# Side-chain swaps in a minibinder against a CoA-binding protein

The target, a CoA-binding protein from Actinomycetota: MLDLVKDKRIKVAIIGATNNSSKYGYKIYKNLLSKGYSVTPINPKETIIEGIETIPSVLEMSSKPNIIDFVVPPSIALSEAKLLEENGYNNFWFQPGSESDALIKYLENTNLNYVINQCIMVETESVK

The starting minibinder, 64 residues long: GEEEALAEFLSTFGIDEEEEFEEAAEEGEEDIVDYLDYYEDPEILRFVAKNSPRVYNAYLRRRR

The two are predicted to dock like this:
Amino acid sequence: MLDLVKDKRIKVAIIGATNNSSKYGYKIYKNLLSKGYSVTPINPKETIIEGIETIPSVLEMSSKPNIIDFVVPPSIALSEAKLLEENGYNNFWFQPGSESDALIKYLENTNLNYVINQCIMVETESVK
Amino acid sequence: GEEEALAEFLSTFGIDEEEEFEEAAEEGEEDIVDYLDYYEDPEILRFVAKNSPRVYNAYLRRRR
């Protein structure tokens, strides 16, 4: 997974992207965009983030993302992870603050590729 | 559907019976409010309003 972000041609979906500039989801969305990544904001409630239309669910994207970044409270991260795993999605990146003991127990019983305890903004700082 | 959304909500918080919601929500109120705020699903909101006015009021206060 960590090697995958070294290719800027990847598609990143951000579950929890938001217009609220005080939120982690805003910072990650803006940061990855500024680095040249292809980023899709996922939010079931907000419809536009800085002039870009959101998509309510990863399931509604026209093409599969290479990485799904979860920047939501733990209960939402768990709920979304189960839904997406059941629908054949993989390569899940859980930001600090989105993990929980319940999520970790769930992930251990899957064959998912996942990252926990690492910030995608930090891991992409040195990617040219 | 909406029935699937309510079922997933209850499963996420380990709630088997609706009458148990208030007690089950005792330690997880903030996590539940976060979930309600993120999705704002009408069926889930109606369920919470019916089964715990306390949690529903906490959700309303967060929005204001």

The site centered on a target helix bearing S75, I76, L78, S79, E80, K82 and L83. Nearby target loops supplied P44, K45, V72 and P73. The binder approached with its first two helices and the loop after the second.

All structures and binding outcomes here were computed, and none was measured. Each variant was made from, and compared with, the best design up to that point, called the parent.

## 1. E40Y

E40, in the loop after the binder's second helix, lay against the target's K45. With tyrosine there, the complex was predicted to be less stable. The variant could not be placed reliably on the target and was dropped. Removing a negative charge beside a lysine probably cost some electrostatic attraction.

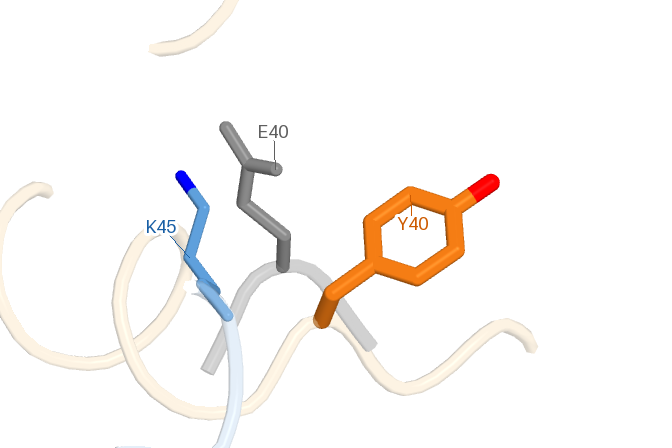
E40Y is shown near the target's K45, with the old side chain gray, the new one orange and target residues blue. Throughout, dashed lines are the polar contacts of just the one model drawn; the text follows the consensus of the predictions, so the two can differ.

## 2. E8Y+Y38V

E8, on the binder's first helix, hydrogen-bonded to the target's S79, while Y38, on the second, packed against the target's P44, V72 and I76. The computed verdict on this pair was strongly unfavorable, and neither swap was kept. No dependable pose emerged. Valine probably could not span the nonpolar patch that the ring had covered, though E8Y may have shared the blame.

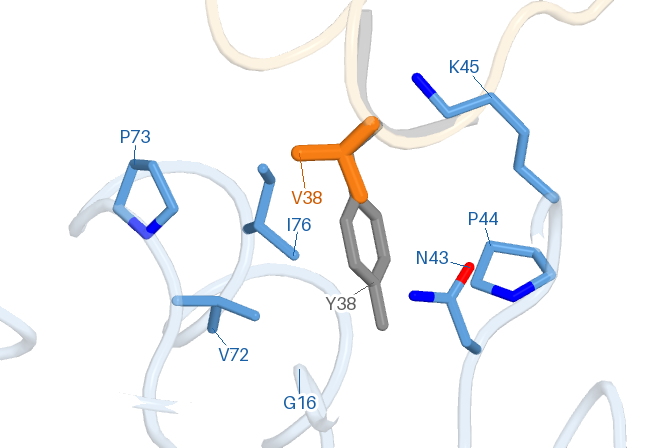
Y38V is shown with the variant laid onto the parent's pose, near the target's P44, V72 and I76.

## 3. D37H+Y39W

Both positions lay on the binder's second helix. D37 held the target's K45 through a salt bridge and a backbone hydrogen bond; Y39 rested on the target's P44 and I76 and hydrogen-bonded to its E80. Relative to the parent, the pair weakened the predicted association and was discarded. The binding geometry became uncertain. Histidine lacks aspartate's negative charge and tryptophan lacks tyrosine's hydroxyl, so either could have disrupted a polar contact.

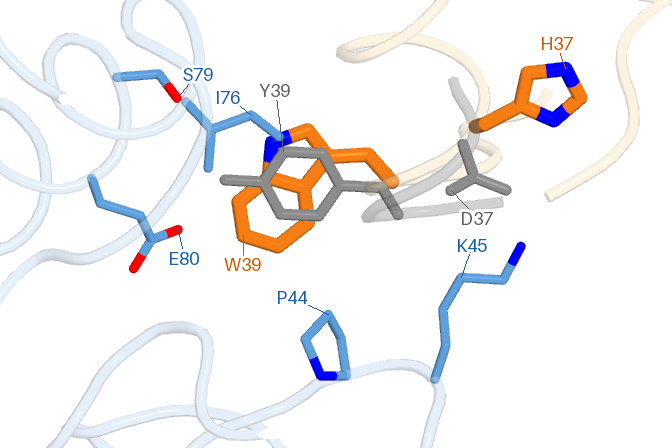
D37H and Y39W are shown with the target's P44, K45, I76 and E80.

## 4. Y39L

Leucine alone replaced the binder's Y39, which touched the target's P44, I76 and E80. The swap was classed as sharply affinity-reducing in the prediction, and the parent stood. The model found no convincing arrangement for the complex. Leucine is nonpolar but shorter and unable to hydrogen-bond through its side chain, suggesting that this position needed tyrosine's reach, its hydroxyl or both.

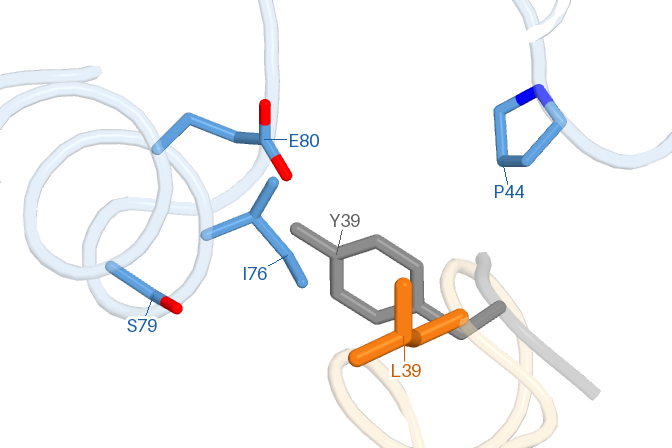
Y39L is shown beside the target's P44, I76, S79 and E80.

## 5. F13A+Y39F

F13, on the binder's first helix, packed against the target's S75, and Y39 offered its hydroxyl to the target's E80. This variant was a large regression in predicted binding and went no further. Its pose was unresolved. Phenylalanine kept the ring at 39 but could not make the hydrogen bond. Because alanine also removed most of the side chain at 13, the loss could not be assigned to the hydroxyl alone.

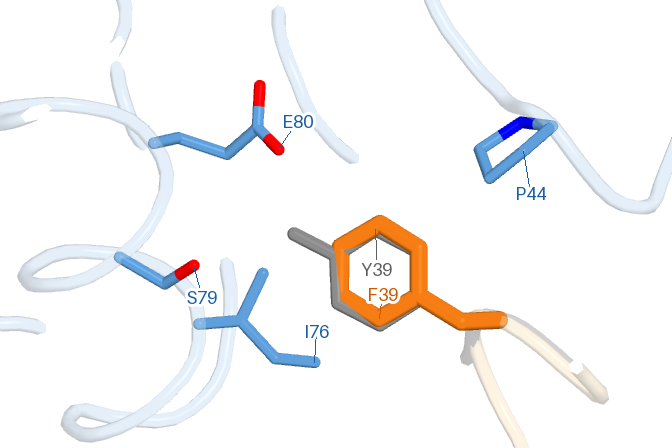
Y39F is shown beside the target's P44, I76, S79 and E80.

## 6. D34F+Y35T

On the binder's second helix, D34 leaned on the target's P73. Y35 lay across the target's S75, I76 and S79, hydrogen-bonding to the last. In silico, the pair lowered affinity greatly and was rejected. No trustworthy placement was found. Threonine has a hydroxyl but probably holds it too close to the backbone to stand in for tyrosine; the added bulk at 34 may also have interfered.

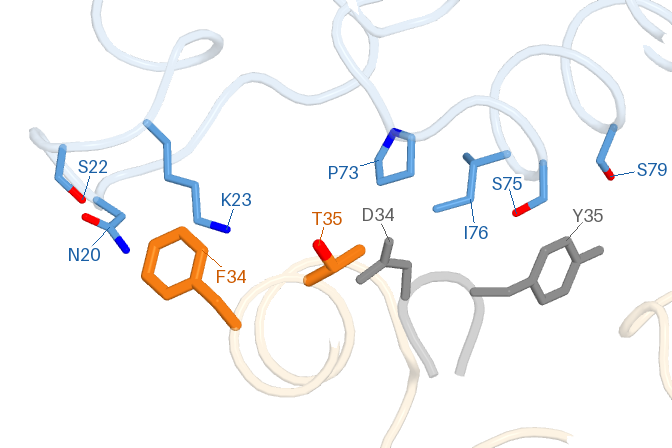
D34F and Y35T are shown with the variant laid onto the parent's pose, near the target's P73, S75, I76 and S79.

## 7. F13Q+Y39K

Polar side chains replaced two binder rings: F13, against the target's S75, and Y39, against its P44, I76 and E80. With both swaps, the complex was expected to be much less stable, so the parent remained. The variant had no well-defined pose. Lysine could in principle pair with E80, but any such attraction apparently failed to make up for the loss of the two rings.

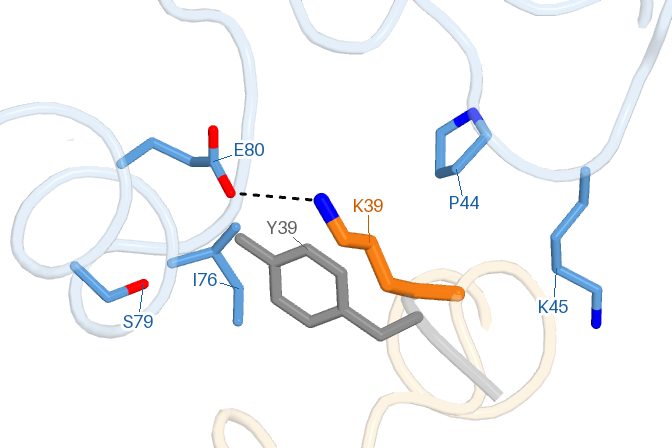
Y39K is shown near the target's P44, K45, I76 and E80.

## 8. S11Y+F13L

On the binder's first helix, S11 only grazed the target's K82, and F13 contacted its S75. The predicted effect on binding was unfavorable, and both swaps were set aside. The model could not settle how this variant bound. Tyrosine may have crowded the space near K82, or leucine may have filled the place of F13 poorly.

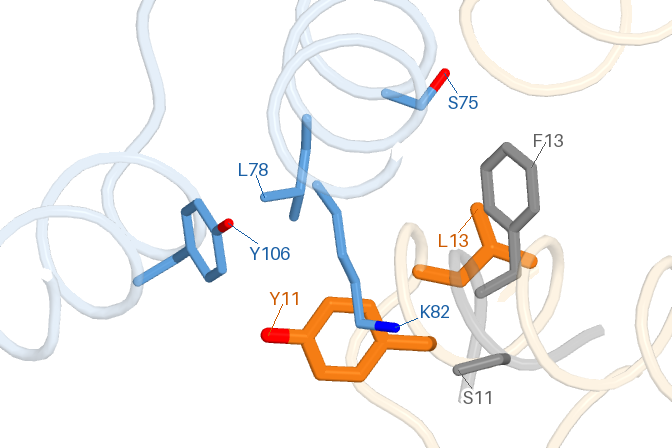
S11Y and F13L are shown with the target's S75, L78, K82 and Y106.

## 9. D37E+Y38A

The binder's D37 paired with the target's K45, and its neighbor Y38 covered the target's P44, V72 and I76. Compared with the parent, the modelled association was far weaker, and the variant was abandoned. Its position on the target was unclear. Glutamate preserved the charge, which made the missing ring the likelier cause, as with Y38V. Neither swap at 38 was tested alone, however.

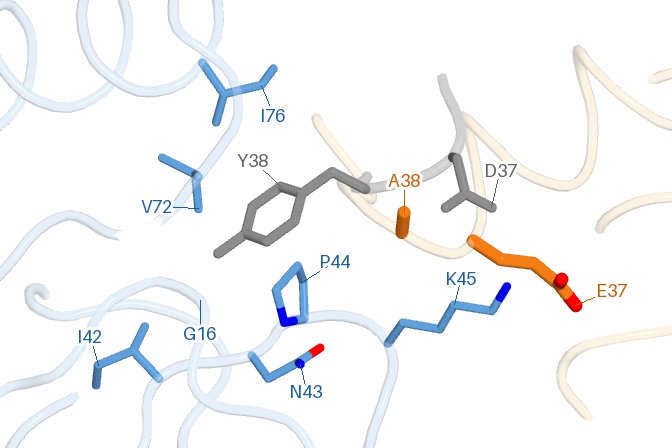
D37E and Y38A are shown near the target's P44, K45, V72 and I76.

## 10. E40W

Tryptophan replaced the binder's loop residue E40, which rested against the target's K45. The prediction classed it as strongly affinity-reducing, and it was not retained. No reliable complex was obtained. Both aromatic swaps here removed the acid, and the larger ring fared worse, suggesting that bulk added to the cost of losing the charge.

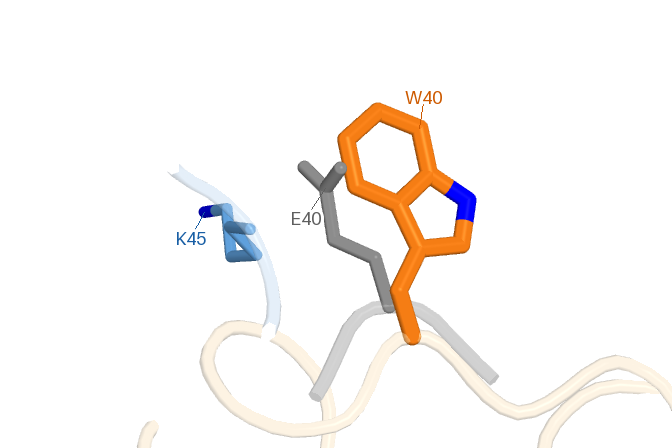
E40W is shown next to the target's K45.

## 11. T12V

T12, on the binder's first helix, packed against the target's S75. Valine was an improvement in predicted binding, and this variant became the parent. V12 kept the contact with S75 and also reached the target's S79. Valine has nearly the shape of threonine, with a methyl in place of the hydroxyl. It probably packed against the target helix without the cost of stripping water from a polar group.

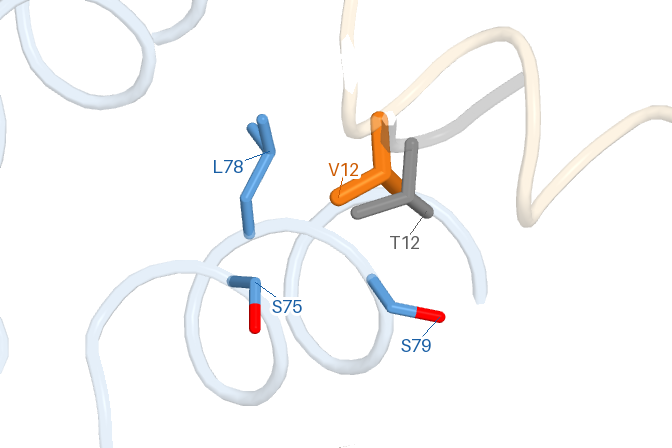
T12V is shown against the target's S75, L78 and S79.

## 12. E8L+N57E

In the new parent, the binder's E8 formed a salt bridge with the target's K82. N57, on the binder's fourth helix, had no lasting contact with the target. In silico, the pair raised affinity, and both swaps were carried forward.

L8 packed against the target's S79 and K82, while E57 stayed clear of the interface. A lysine offers a hydrocarbon stem as well as a charge, and covering it may have been worth more than an exposed salt bridge. That made L8 the more plausible contributor, although it was not isolated.

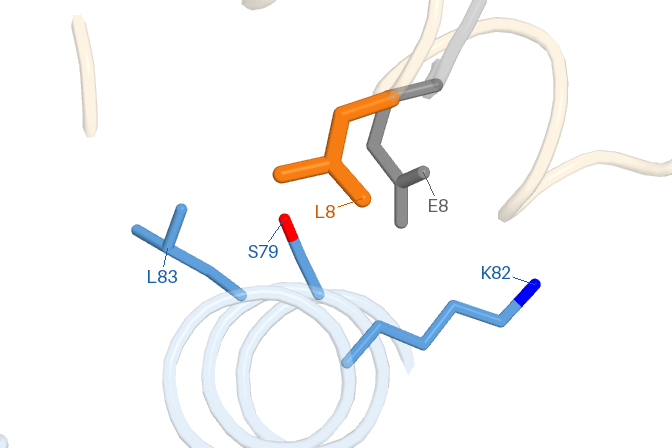
E8L is shown near the target's S79, K82 and L83.

## 13. V12Q

The binder's V12 now nestled against the target's S75, L78 and S79. With glutamine in its place, the complex was predicted to be far less stable, and valine stayed. The variant lacked a credible pose. A long side chain ending in an amide was probably a poor match for a snug, partly nonpolar spot.

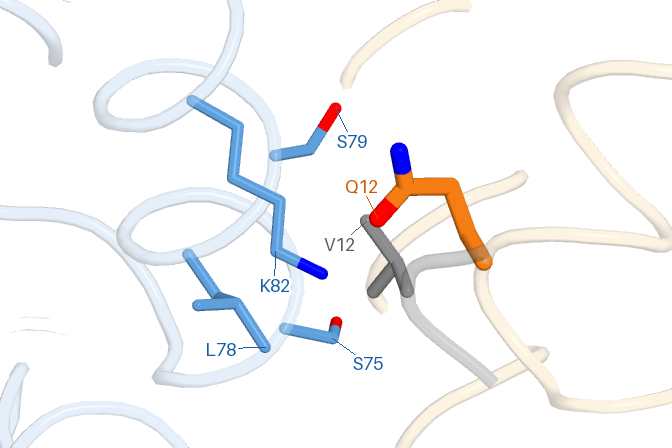
V12Q is shown with the target's S75, L78, S79 and K82.

## 14. L8E+Y35F

The binder's L8 packed on the target's S79 and K82, and Y35 covered the target's S75, I76 and S79, with a hydrogen bond to S79. The computed call on the pair was unfavorable, leaving the parent in place.

The restored E8 only brushed S79 and K82. F35 preserved the ring's packing but lost the hydrogen bond. Either loss could have accounted for the result, which was consistent with a benefit from leucine at 8 without proving it.

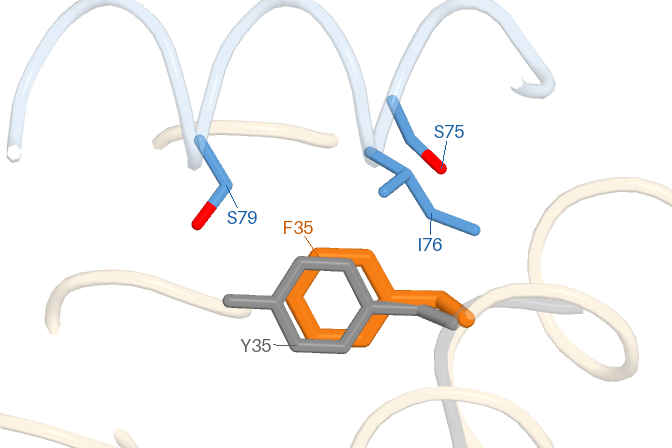
Y35F is shown against the target's S75, I76 and S79.

## 15. Y39L

This swap was made again in the current parent, where the binder's Y39 packed against the target's I76 and E80 and hydrogen-bonded to E80. It greatly weakened the predicted association and was dropped. This time the contacts could be read: L39 still touched I76 but no longer engaged E80. Nonpolar contact with I76 was apparently insufficient without a side chain that also reached the acid.

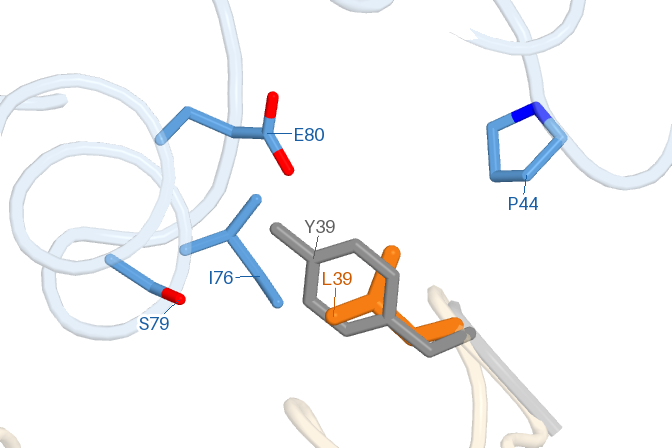
Y39L is shown near the target's P44, I76, S79 and E80.

## 16. V12N

Asparagine replaced the binder's V12, which contacted the target's S75, L78 and S79. The variant was classed as heavily affinity-reducing in the model and was not adopted.

N12 retained only the contact with S79. The binder's S11 also lost a hydrogen bond to the target's K82, while Y39 gained contact with the target's P44, hinting that the binder had shifted. With valine ahead of threonine, and both amides far behind valine, position 12 appeared to favor a compact, branched, nonpolar side chain.

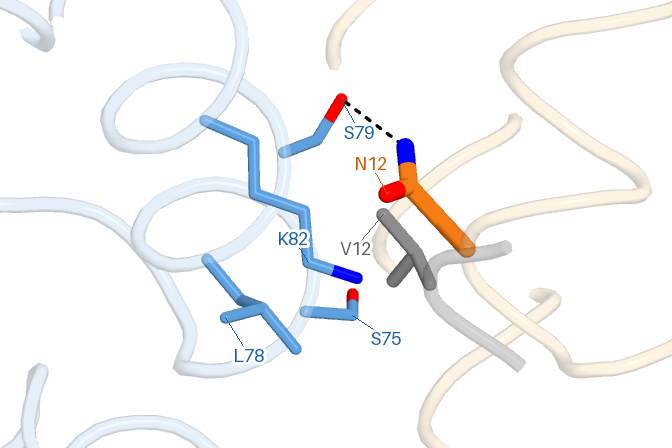
V12N is shown with the target's S75, L78, S79 and K82.

## 17. D31G

D31, on the binder's second helix, made only glancing contact with the target's S75. Glycine brought a steep regression in predicted binding, so aspartate was kept. The complex could not be modelled with confidence. So faint a contact did not explain the size of the loss; glycine's flexibility may have loosened the helix carrying Y35, Y38 and Y39.

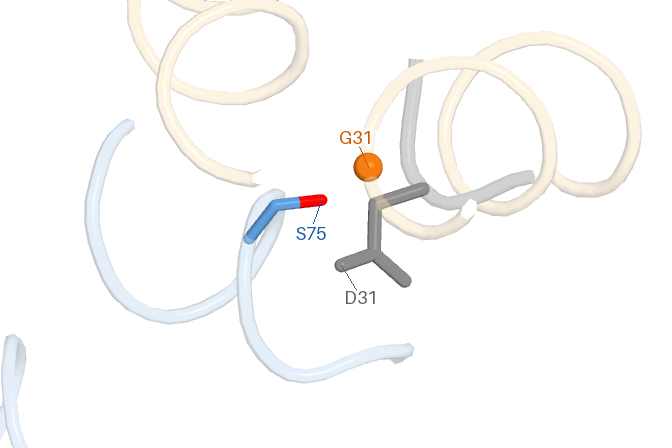
D31G is shown beside the target's S75.

## 18. E17K

E17 sat in a binder loop and had no consistent contact with the target. In silico, reversing its charge left affinity about the same, and the parent was retained. K17 did not engage the target either, which probably explained why the swap mattered so little.

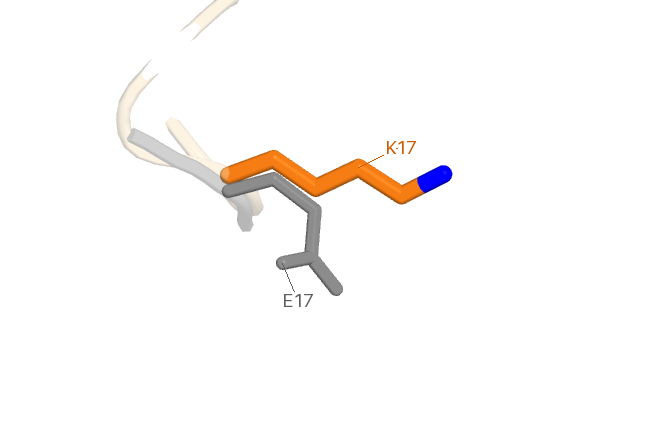
E17K is shown with no target residue close enough to be drawn.

## 19. E2A+E17S

Neither E2, on the binder's first helix, nor its loop residue E17 touched the target steadily. With both swaps, the complex was predicted to be more stable, and the variant became the parent. A2 and S17 also stayed away from the target, so the contacts did not explain the gain. An indirect effect on the binder's fold or overall charge was possible, but neither swap could be credited separately.

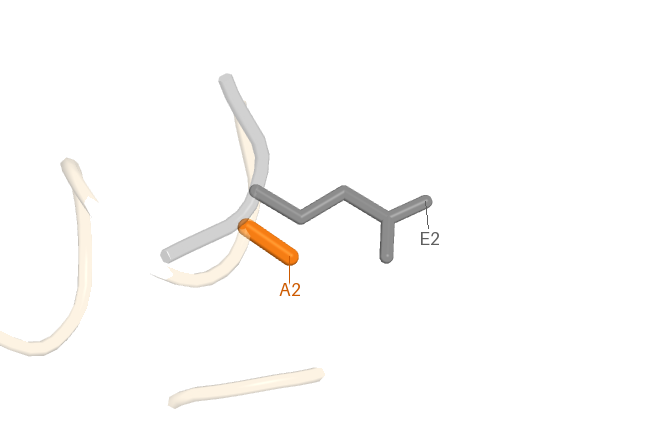
E2A is shown with no target residue close enough to be drawn.

## The final design and what the target wants

The best design overall carried E2A+E8L+T12V+E17S+N57E: GAEEALALFLSVFGIDSEEEFEEAAEEGEEDIVDYLDYYEDPEILRFVAKNSPRVYEAYLRRRR

Its predicted binding was far better than that of the starting design, and its interface was modelled with confidence.

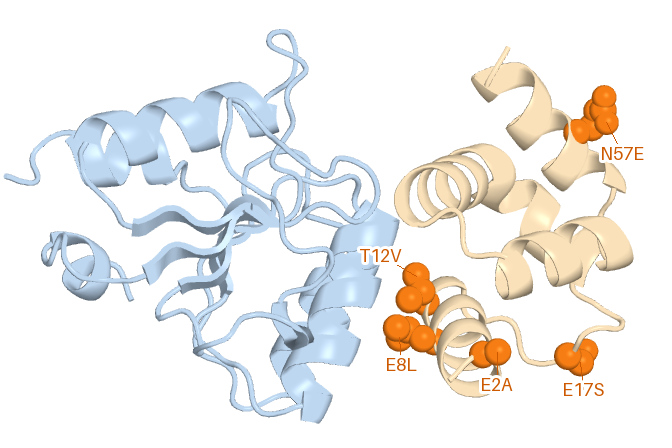
The whole final complex is shown with the target pale blue, the binder pale orange and the side chains that differ from the start as orange spheres.

On the binder's first helix, the predictions favored nonpolar packing against the target helix. The clearest case was valine at 12, fitted against the target's S75, L78 and S79. Leucine at 8, on the target's K82, had less direct support. Beside them, the binder's S11 hydrogen-bonded to K82 and its F13 rested on S75.

On the second helix, the predictions favored keeping the tyrosines. Y35 packed on the target's S75 and S79 and hydrogen-bonded to S79, Y38 covered the target's P44, V72 and I76, and Y39 linked the target's I76 and E80. Only Y39 was tested by a single swap, so the case for the others was weaker. The binder's D34 lay on the target's P73, and its D31 formed a backbone hydrogen bond with the target's S75.

Around the target's K45, the predictions favored acids at binder positions 37 and 40, both of which formed salt bridges with it in the final model. They disfavored amides at 12, glycine at 31, aromatic rings at 40 and every tested variant that gave up one of these tyrosines.